# Minibinder variants against an AbrB/MazE/SpoVT family protein

The target is an AbrB/MazE/SpoVT family DNA-binding domain-containing protein from Priestia.

Target sequence: MKATGIVRKIDKLGRIVIPKEVIKKLNIEANSTLLEVKIEDEKIILEKYDVPPRVCAVTGEVSHENKIYEGDICLSPKGAYALYSQIVQENWDKIKREKAKNGL

Starting minibinder: NSPEEEALAQARIYETLDRAIDFQKKARQKVLNGELLDAEETVSVARSVAKELAENAKIADLDDDVLLFIRAVNIALRMAVRLALDDKARQ

Computed backbone of the complex, before any changes:
Amino acid sequence: MKATGIVRKIDKLGRIVIPKEVIKKLNIEANSTLLEVKIEDEKIILEKYDVPPRVCAVTGEVSHENKIYEGDICLSPKGAYALYSQIVQENWDKIKREKAKNGL
Amino acid sequence: NSPEEEALAQARIYETLDRAIDFQKKARQKVLNGELLDAEETVSVARSVAKELAENAKIADLDDDVLLFIRAVNIALRMAVRLALDDKARQ
Repeated sequence: MKATGIVRKIDKLGRIVIPKEVIKKLNIEANSTLLEVKIEDEKIILEKYDVPPRVCAVTGEVSHENKIYEGDICLSPKGAYALYSQIVQENWDKIKREKAKNGL
Repeated sequence: NSPEEEALAQARIYETLDRAIDFQKKARQKVLNGELLDAEETVSVARSVAKELAENAKIADLDDDVLLFIRAVNIALRMAVRLALDDKARQ
């Protein structure tokens, strides 16, 4: 951890000015880059927060239109179809086996 | 409906479900391979399967698990139709 030698007061609204040198070095863009605020002992830590891409678990497609399902499963429309049709196919196989056993 | 009519309708449902699943196997493989689904074929299959299942389900005495499965097959075919129409729109 490096000291910048810069000391700042926090204002009434909880604002502090991040040194320009730090903003430039970390490629922080106003109104765009997100920072996560963490507490560690007596320190306030600011880390760049990257929004994870929506990657389809089945196809690898990356799109903001991919849907995130319960259990953090991200699927494209094509990936959702591929997964669902496989499940349907397997269920048909099970139904046919069960009906054959019971249909004597 | 007589027991004979009910049995025939049930047999027709099973045959229709087999055909629908065979189509879905091929469609699934195309999707996974990055191949396009033919929109006219997919719509035609989805419509004919839905019609045949609905007509015969009125006659057949089906178990609840088969009735639920029919809904799942129709959902899968509607998803395939949506994919095929989206692919056509991009051409």

All structures and outcomes here are computed predictions, and none has been confirmed by experiment.

## Q24H

Predicted affinity increases with Q24H. In the starting design, Gln24 on the binder's first helix only grazes the target's Tyr81, Ser85 and Val88. Histidine lies against Tyr81 and hydrogen-bonds to it, and binder Ile21 picks up a contact with target Val88. A flat ring with polar nitrogens probably suits a tyrosine neighbour because it offers both a packing surface and a bonding partner. This mutant becomes the current lead.

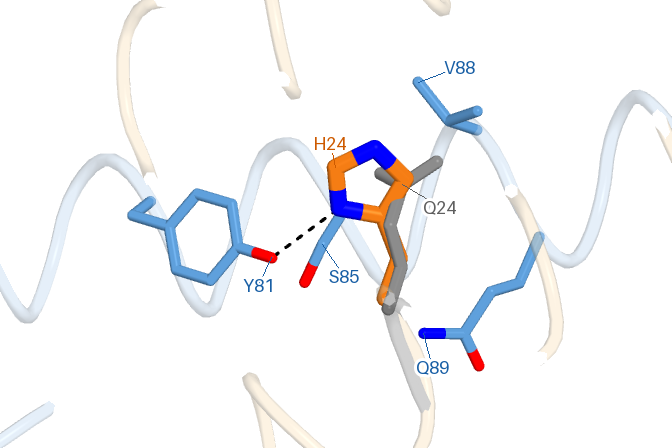
Q24H beside target Tyr81, Ser85, Val88 and Gln89, with the old side chain in gray, the new one in orange and the target's residues in blue. The close-ups each come from a single predicted structure, whose polar contacts are dashed; the text follows the consensus of the predictions, so the two can differ.

## I21V

I21V leaves the modelled interaction about as strong as before. Ile21, on the binder's first helix, touches target Val88, Gln89 and Trp92. Valine, one carbon smaller, keeps Gln89 and Trp92 but lets go of Val88. Meanwhile, binder His24 and Arg28 gain contacts with target Ser85, which may offset the loss. The current lead keeps isoleucine.

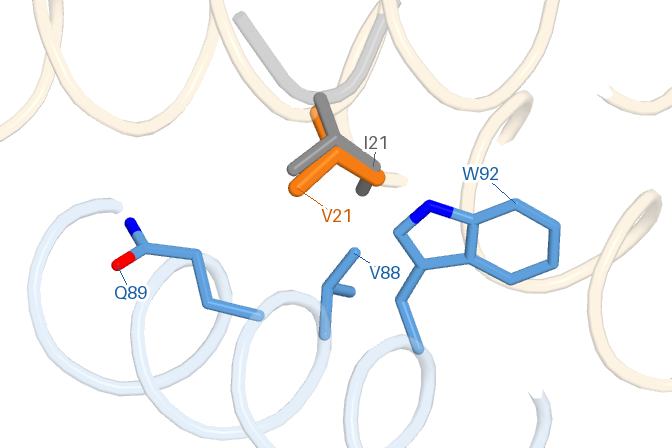
I21V with target Val88, Gln89 and Trp92.

## R90H

The R90H mutant performs on a par with the current lead in silico. Arg90, at the far end of the binder's third helix, has only a marginal contact with target Glu65, and histidine finds no consistent partner. Giving up so tenuous a contact apparently costs little. The change is not kept.

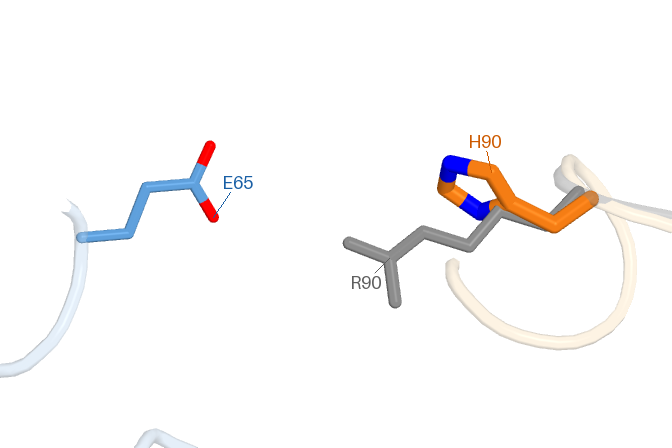
R90H with target Glu65.

## I21W

I21W is expected to hurt. Tryptophan retains the isoleucine's contacts with target Val88, Gln89 and Trp92 and adds Ser85. Binder Arg28 also gains a hydrogen bond to Ser85, and binder Ala72 reaches Val88.

The losses are spread along the binder's first helix: Asp18 no longer rests against target Trp92, Lys25 leaves target Gln89, and Arg28 loses its hydrogen bond to the backbone of target Ala82. Since valine is tolerated here, a likely reading is that the bulky indole makes room for itself at its neighbours' expense. Ile21 stays.

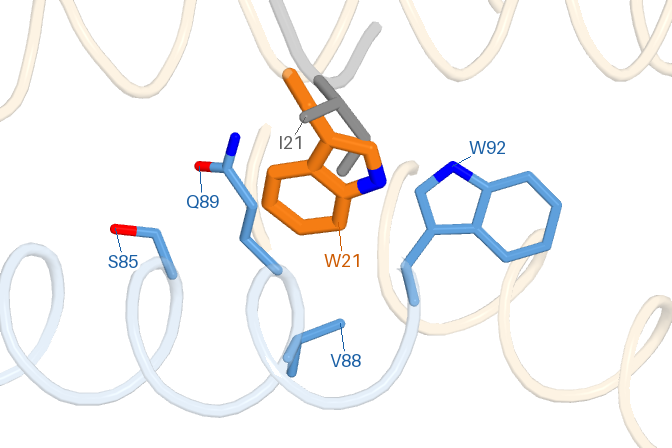
I21W with target Ser85, Val88, Gln89 and Trp92.

## L17F

Predicted affinity holds steady with L17F. Leucine and phenylalanine both lean on target Trp92 from the binder's first helix, and the mutant adds a contact between binder His24 and target Ser85. An aromatic ring seems to offer the tryptophan little that leucine does not already supply, so the current lead is unchanged.

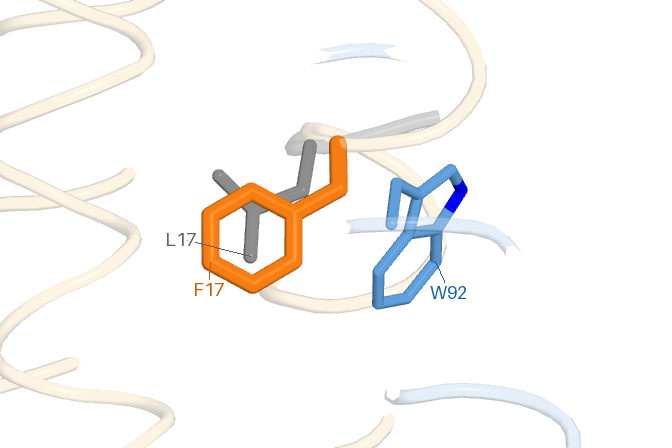
L17F with target Trp92.

## F69M

The modelled interaction gets stronger with F69M. From the binder's third helix, methionine meets the same largely hydrophobic patch as phenylalanine: target Val88, Asn91, Trp92 and Ile95.

The differences appear on the first helix. Binder Arg28 trades its hydrogen bonds to target Gln86 and the Ala82 backbone for bonds to Ser85 and Gln89. Binder His24 settles against Ser85, while binder Asp18 loses its packing with Trp92 but keeps the hydrogen bond. Flexible methionine may let the helices seat more comfortably than a rigid ring does, though the contacts do not prove it. The current lead now carries Q24H and F69M.

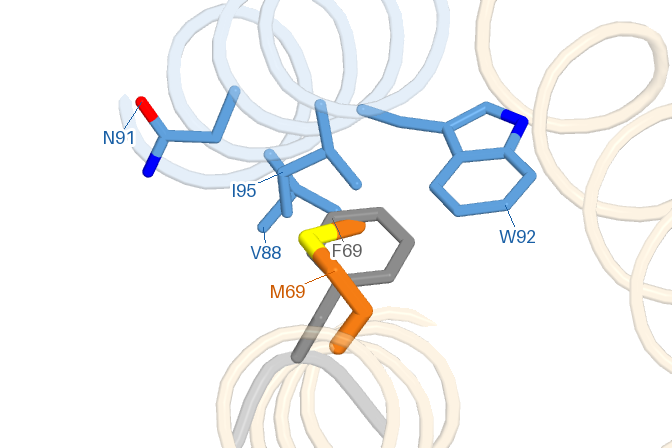
F69M with target Val88, Asn91, Trp92 and Ile95.

## D18H

D18H underperforms the current lead in silico. Asp18, on the binder's first helix, hydrogen-bonds to target Trp92 and forms a salt bridge with target Lys96, whereas histidine merely brushes them. A carboxylate can accept a bond from the indole NH while pairing with a lysine, and a mostly neutral histidine is presumably a poor substitute for that double duty. Aspartate is retained.

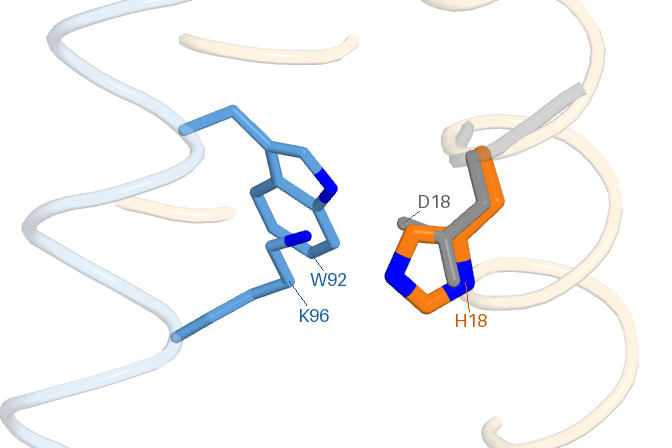
D18H with target Trp92 and Lys96.

## L17I

L17I makes no appreciable difference to predicted affinity. Isoleucine sits against target Trp92 just as leucine does, with no shifts elsewhere. Together with L17F, this suggests that binder position 17 is indifferent to the exact shape of its hydrophobic side chain. Leu17 stays.

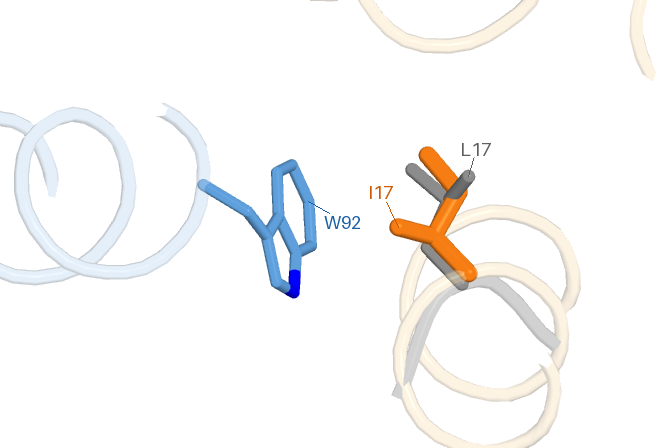
L17I with target Trp92.

## Y14F

Y14F is expected neither to help nor to hurt. With or without its hydroxyl, this ring on the binder's first helix contacts target Trp92 and Lys99. Whatever the position contributes therefore seems to come from the ring itself. The current lead keeps tyrosine.

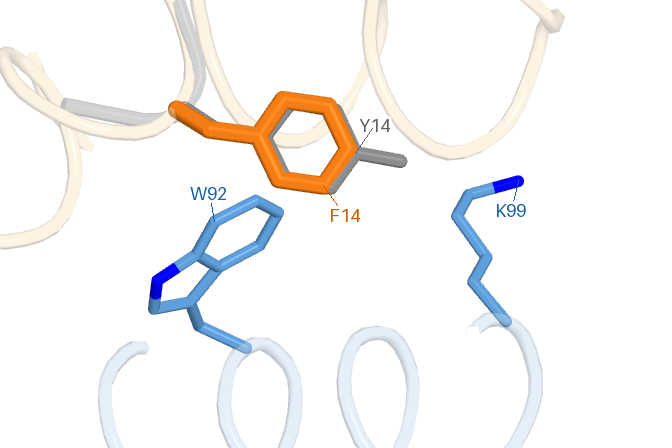
Y14F with target Trp92 and Lys99.

## R28K

With R28K, predicted affinity decreases. Arg28 reaches from the binder's first helix to lie along target Ala82 and Gln86 and hydrogen-bond to Ser85 and Gln89. Lysine keeps only the Ala82 contact. Binder His24 also slips off target Ser85, and binder Ala72 off target Val88.

Both side chains are positive, so charge alone does not appear to be enough. Arginine's longer reach and broad guanidinium group probably let it bridge polar residues that lysine cannot span. The change is dropped.

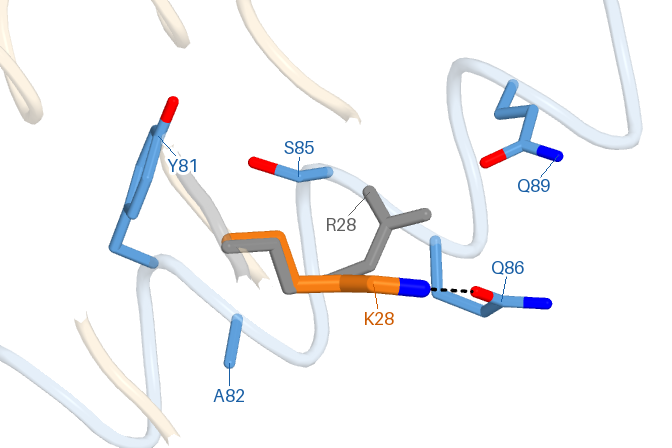
R28K with target Tyr81, Ala82, Ser85, Gln86 and Gln89.

## M79R

In silico, M79R roughly matches the current lead. Met79, on the binder's third helix, nestles against the target's Ala80, Tyr81 and Tyr84, while arginine only skims the first two. The mutant also loses the contacts of binder Val31 with target Tyr81 and binder Leu32 with target Ala82. These losses would suggest a penalty, so the contacts do not explain the result. Methionine remains.

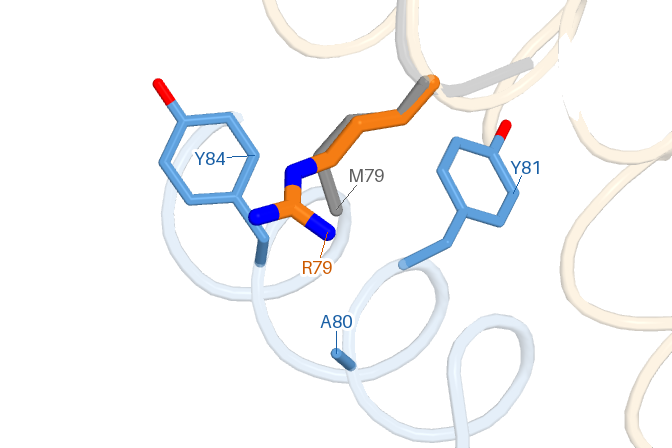
M79R with target Ala80, Tyr81 and Tyr84.

## K51R

The modelled interaction is essentially unchanged by K51R. Position 51 is on the binder's second helix, where neither lysine nor arginine makes lasting contact with the target. A salt bridge that the current lead shows between binder Arg90 and target Glu65 disappears at no evident cost, in line with R90H. This change is not carried forward.

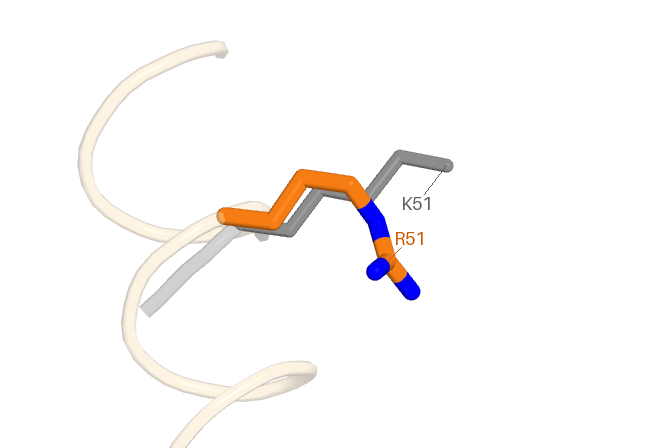
K51R, with no target residue near enough to be drawn.

## M79P

The modelled interaction gets weaker with M79P. Proline touches target Tyr81 but gives up methionine's contacts with target Ala80 and Tyr84. Binder His24 loses target Ser85, and binder Val31 loses Tyr81. Binder Arg90 also parts from target Glu65 and ends up near the like charge of target Lys78.

Arginine at position 79 also sheds packing yet is tolerated, so lost packing alone is an unlikely cause. Proline lacks the backbone NH that a helix uses for hydrogen bonding, and it may distort the third helix. The current lead keeps Met79.

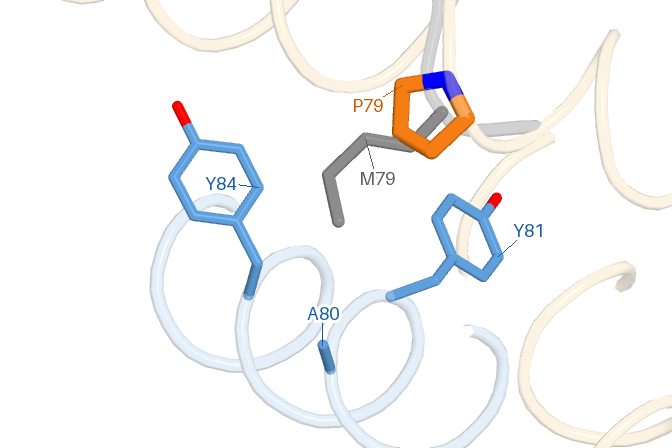
M79P with target Ala80, Tyr81 and Tyr84.

## R28H

The R28H mutant underperforms in silico. Histidine touches target Ala82 and hydrogen-bonds to its backbone, but arginine's links to target Ser85, Gln86 and Gln89 are gone. So are the contacts of binder Leu32 with Ala82 and binder Ala72 with target Val88. Like lysine, histidine fails to bridge Ser85 and Gln89, which supports the idea that arginine's reach and bonding geometry matter here. Arg28 stays.

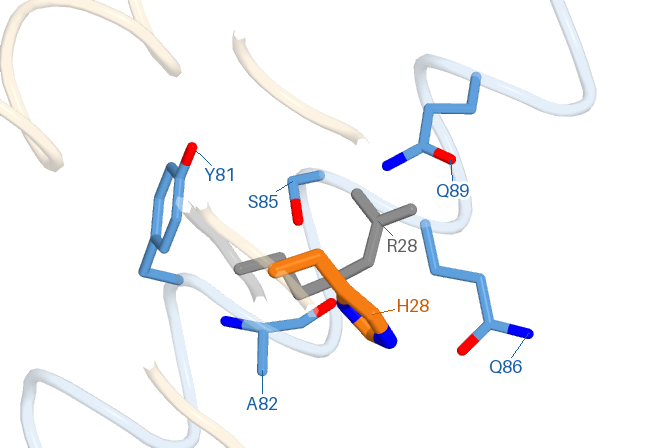
R28H with target Tyr81, Ala82, Ser85, Gln86 and Gln89.

## A80W

Predicted affinity decreases sharply with A80W. The binder's Ala80, on the third helix, sits directly against target Tyr81. With tryptophan there, the binder cannot be placed reliably on the target, so there are no new contacts to interpret. Tyr81 is already surrounded by binder His24, Ala27, Val31, Met79 and Leu83, and there is plausibly no room for an indole. Alanine is retained.

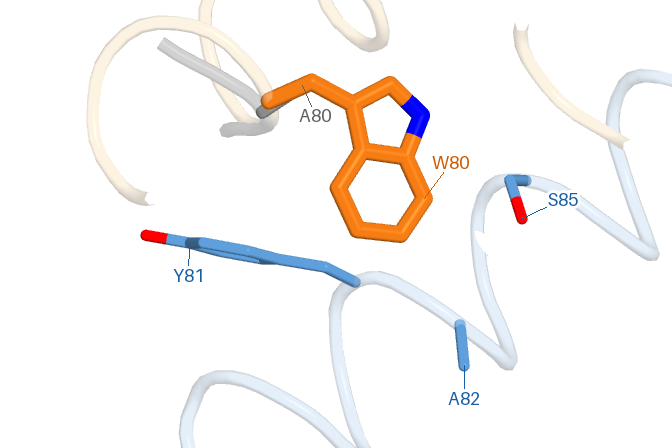
A80W with target Tyr81, Ala82 and Ser85.

## I75R

I75R outperforms the current lead in silico. Both isoleucine and arginine lie against target Tyr84 from the binder's third helix, and the only other difference is a lost backbone hydrogen bond between binder Ala72 and that tyrosine. The contacts thus give no clear reason for the gain. Arginine can place its positive charge over an aromatic ring, but such a cation–π interaction is only a possibility here. The change is kept.

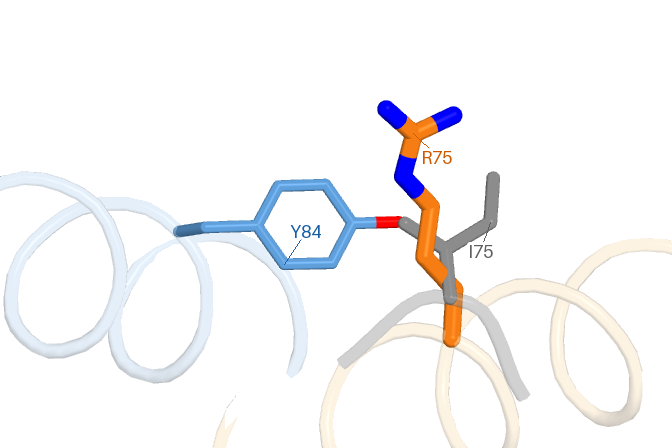
I75R with target Tyr84.

## Q24H, F69M and I75R together

The best design of the series carries Q24H, F69M and I75R. It outperforms the starting design in silico by a wide margin, and its interface is predicted with confidence.

Final minibinder: NSPEEEALAQARIYETLDRAIDFHKKARQKVLNGELLDAEETVSVARSVAKELAENAKIADLDDDVLLMIRAVNRALRMAVRLALDDKARQ

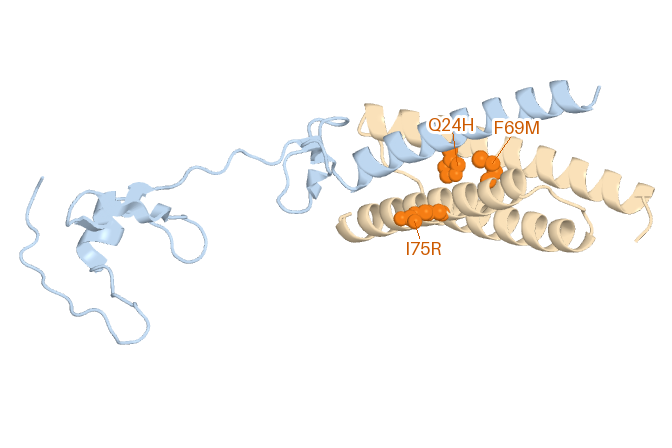
The whole final complex, with the target in pale blue, the binder in pale orange and the side chains changed by Q24H, F69M and I75R as orange spheres.

## What this target wants from a binder

The predictions favor two binder helices laid along the target's helical stretch from Pro77 to Lys99, covering its aromatic residues. Around target Tyr81, they favor a histidine that can both pack and hydrogen-bond at binder position 24 and a small residue at 80, with Ala27, Val31 and Leu83 completing the enclosure. Beside target Tyr84, arginine is preferred to isoleucine at binder position 75. Around target Val88 and Trp92, the binder presents hydrophobic side chains: methionine in preference to phenylalanine at 69, isoleucine or valine at 21, and any of the similar residues tried at 14 and 17.

The polar positions expected to matter are binder Arg28, which bridges target Ser85 and Gln89, and binder Asp18, which engages target Trp92 and Lys96. Binder Asp63, Asp65 and Asp87 also pair with target lysines, though no mutant tests them. Binder positions 51 and 90 tolerate the changes tried, and 79 accepts arginine.

The predictions argue against tryptophan at binder position 21 and especially at 80, proline within the third helix at 79, histidine in place of Asp18, and shorter substitutes for Arg28, even one that keeps the charge.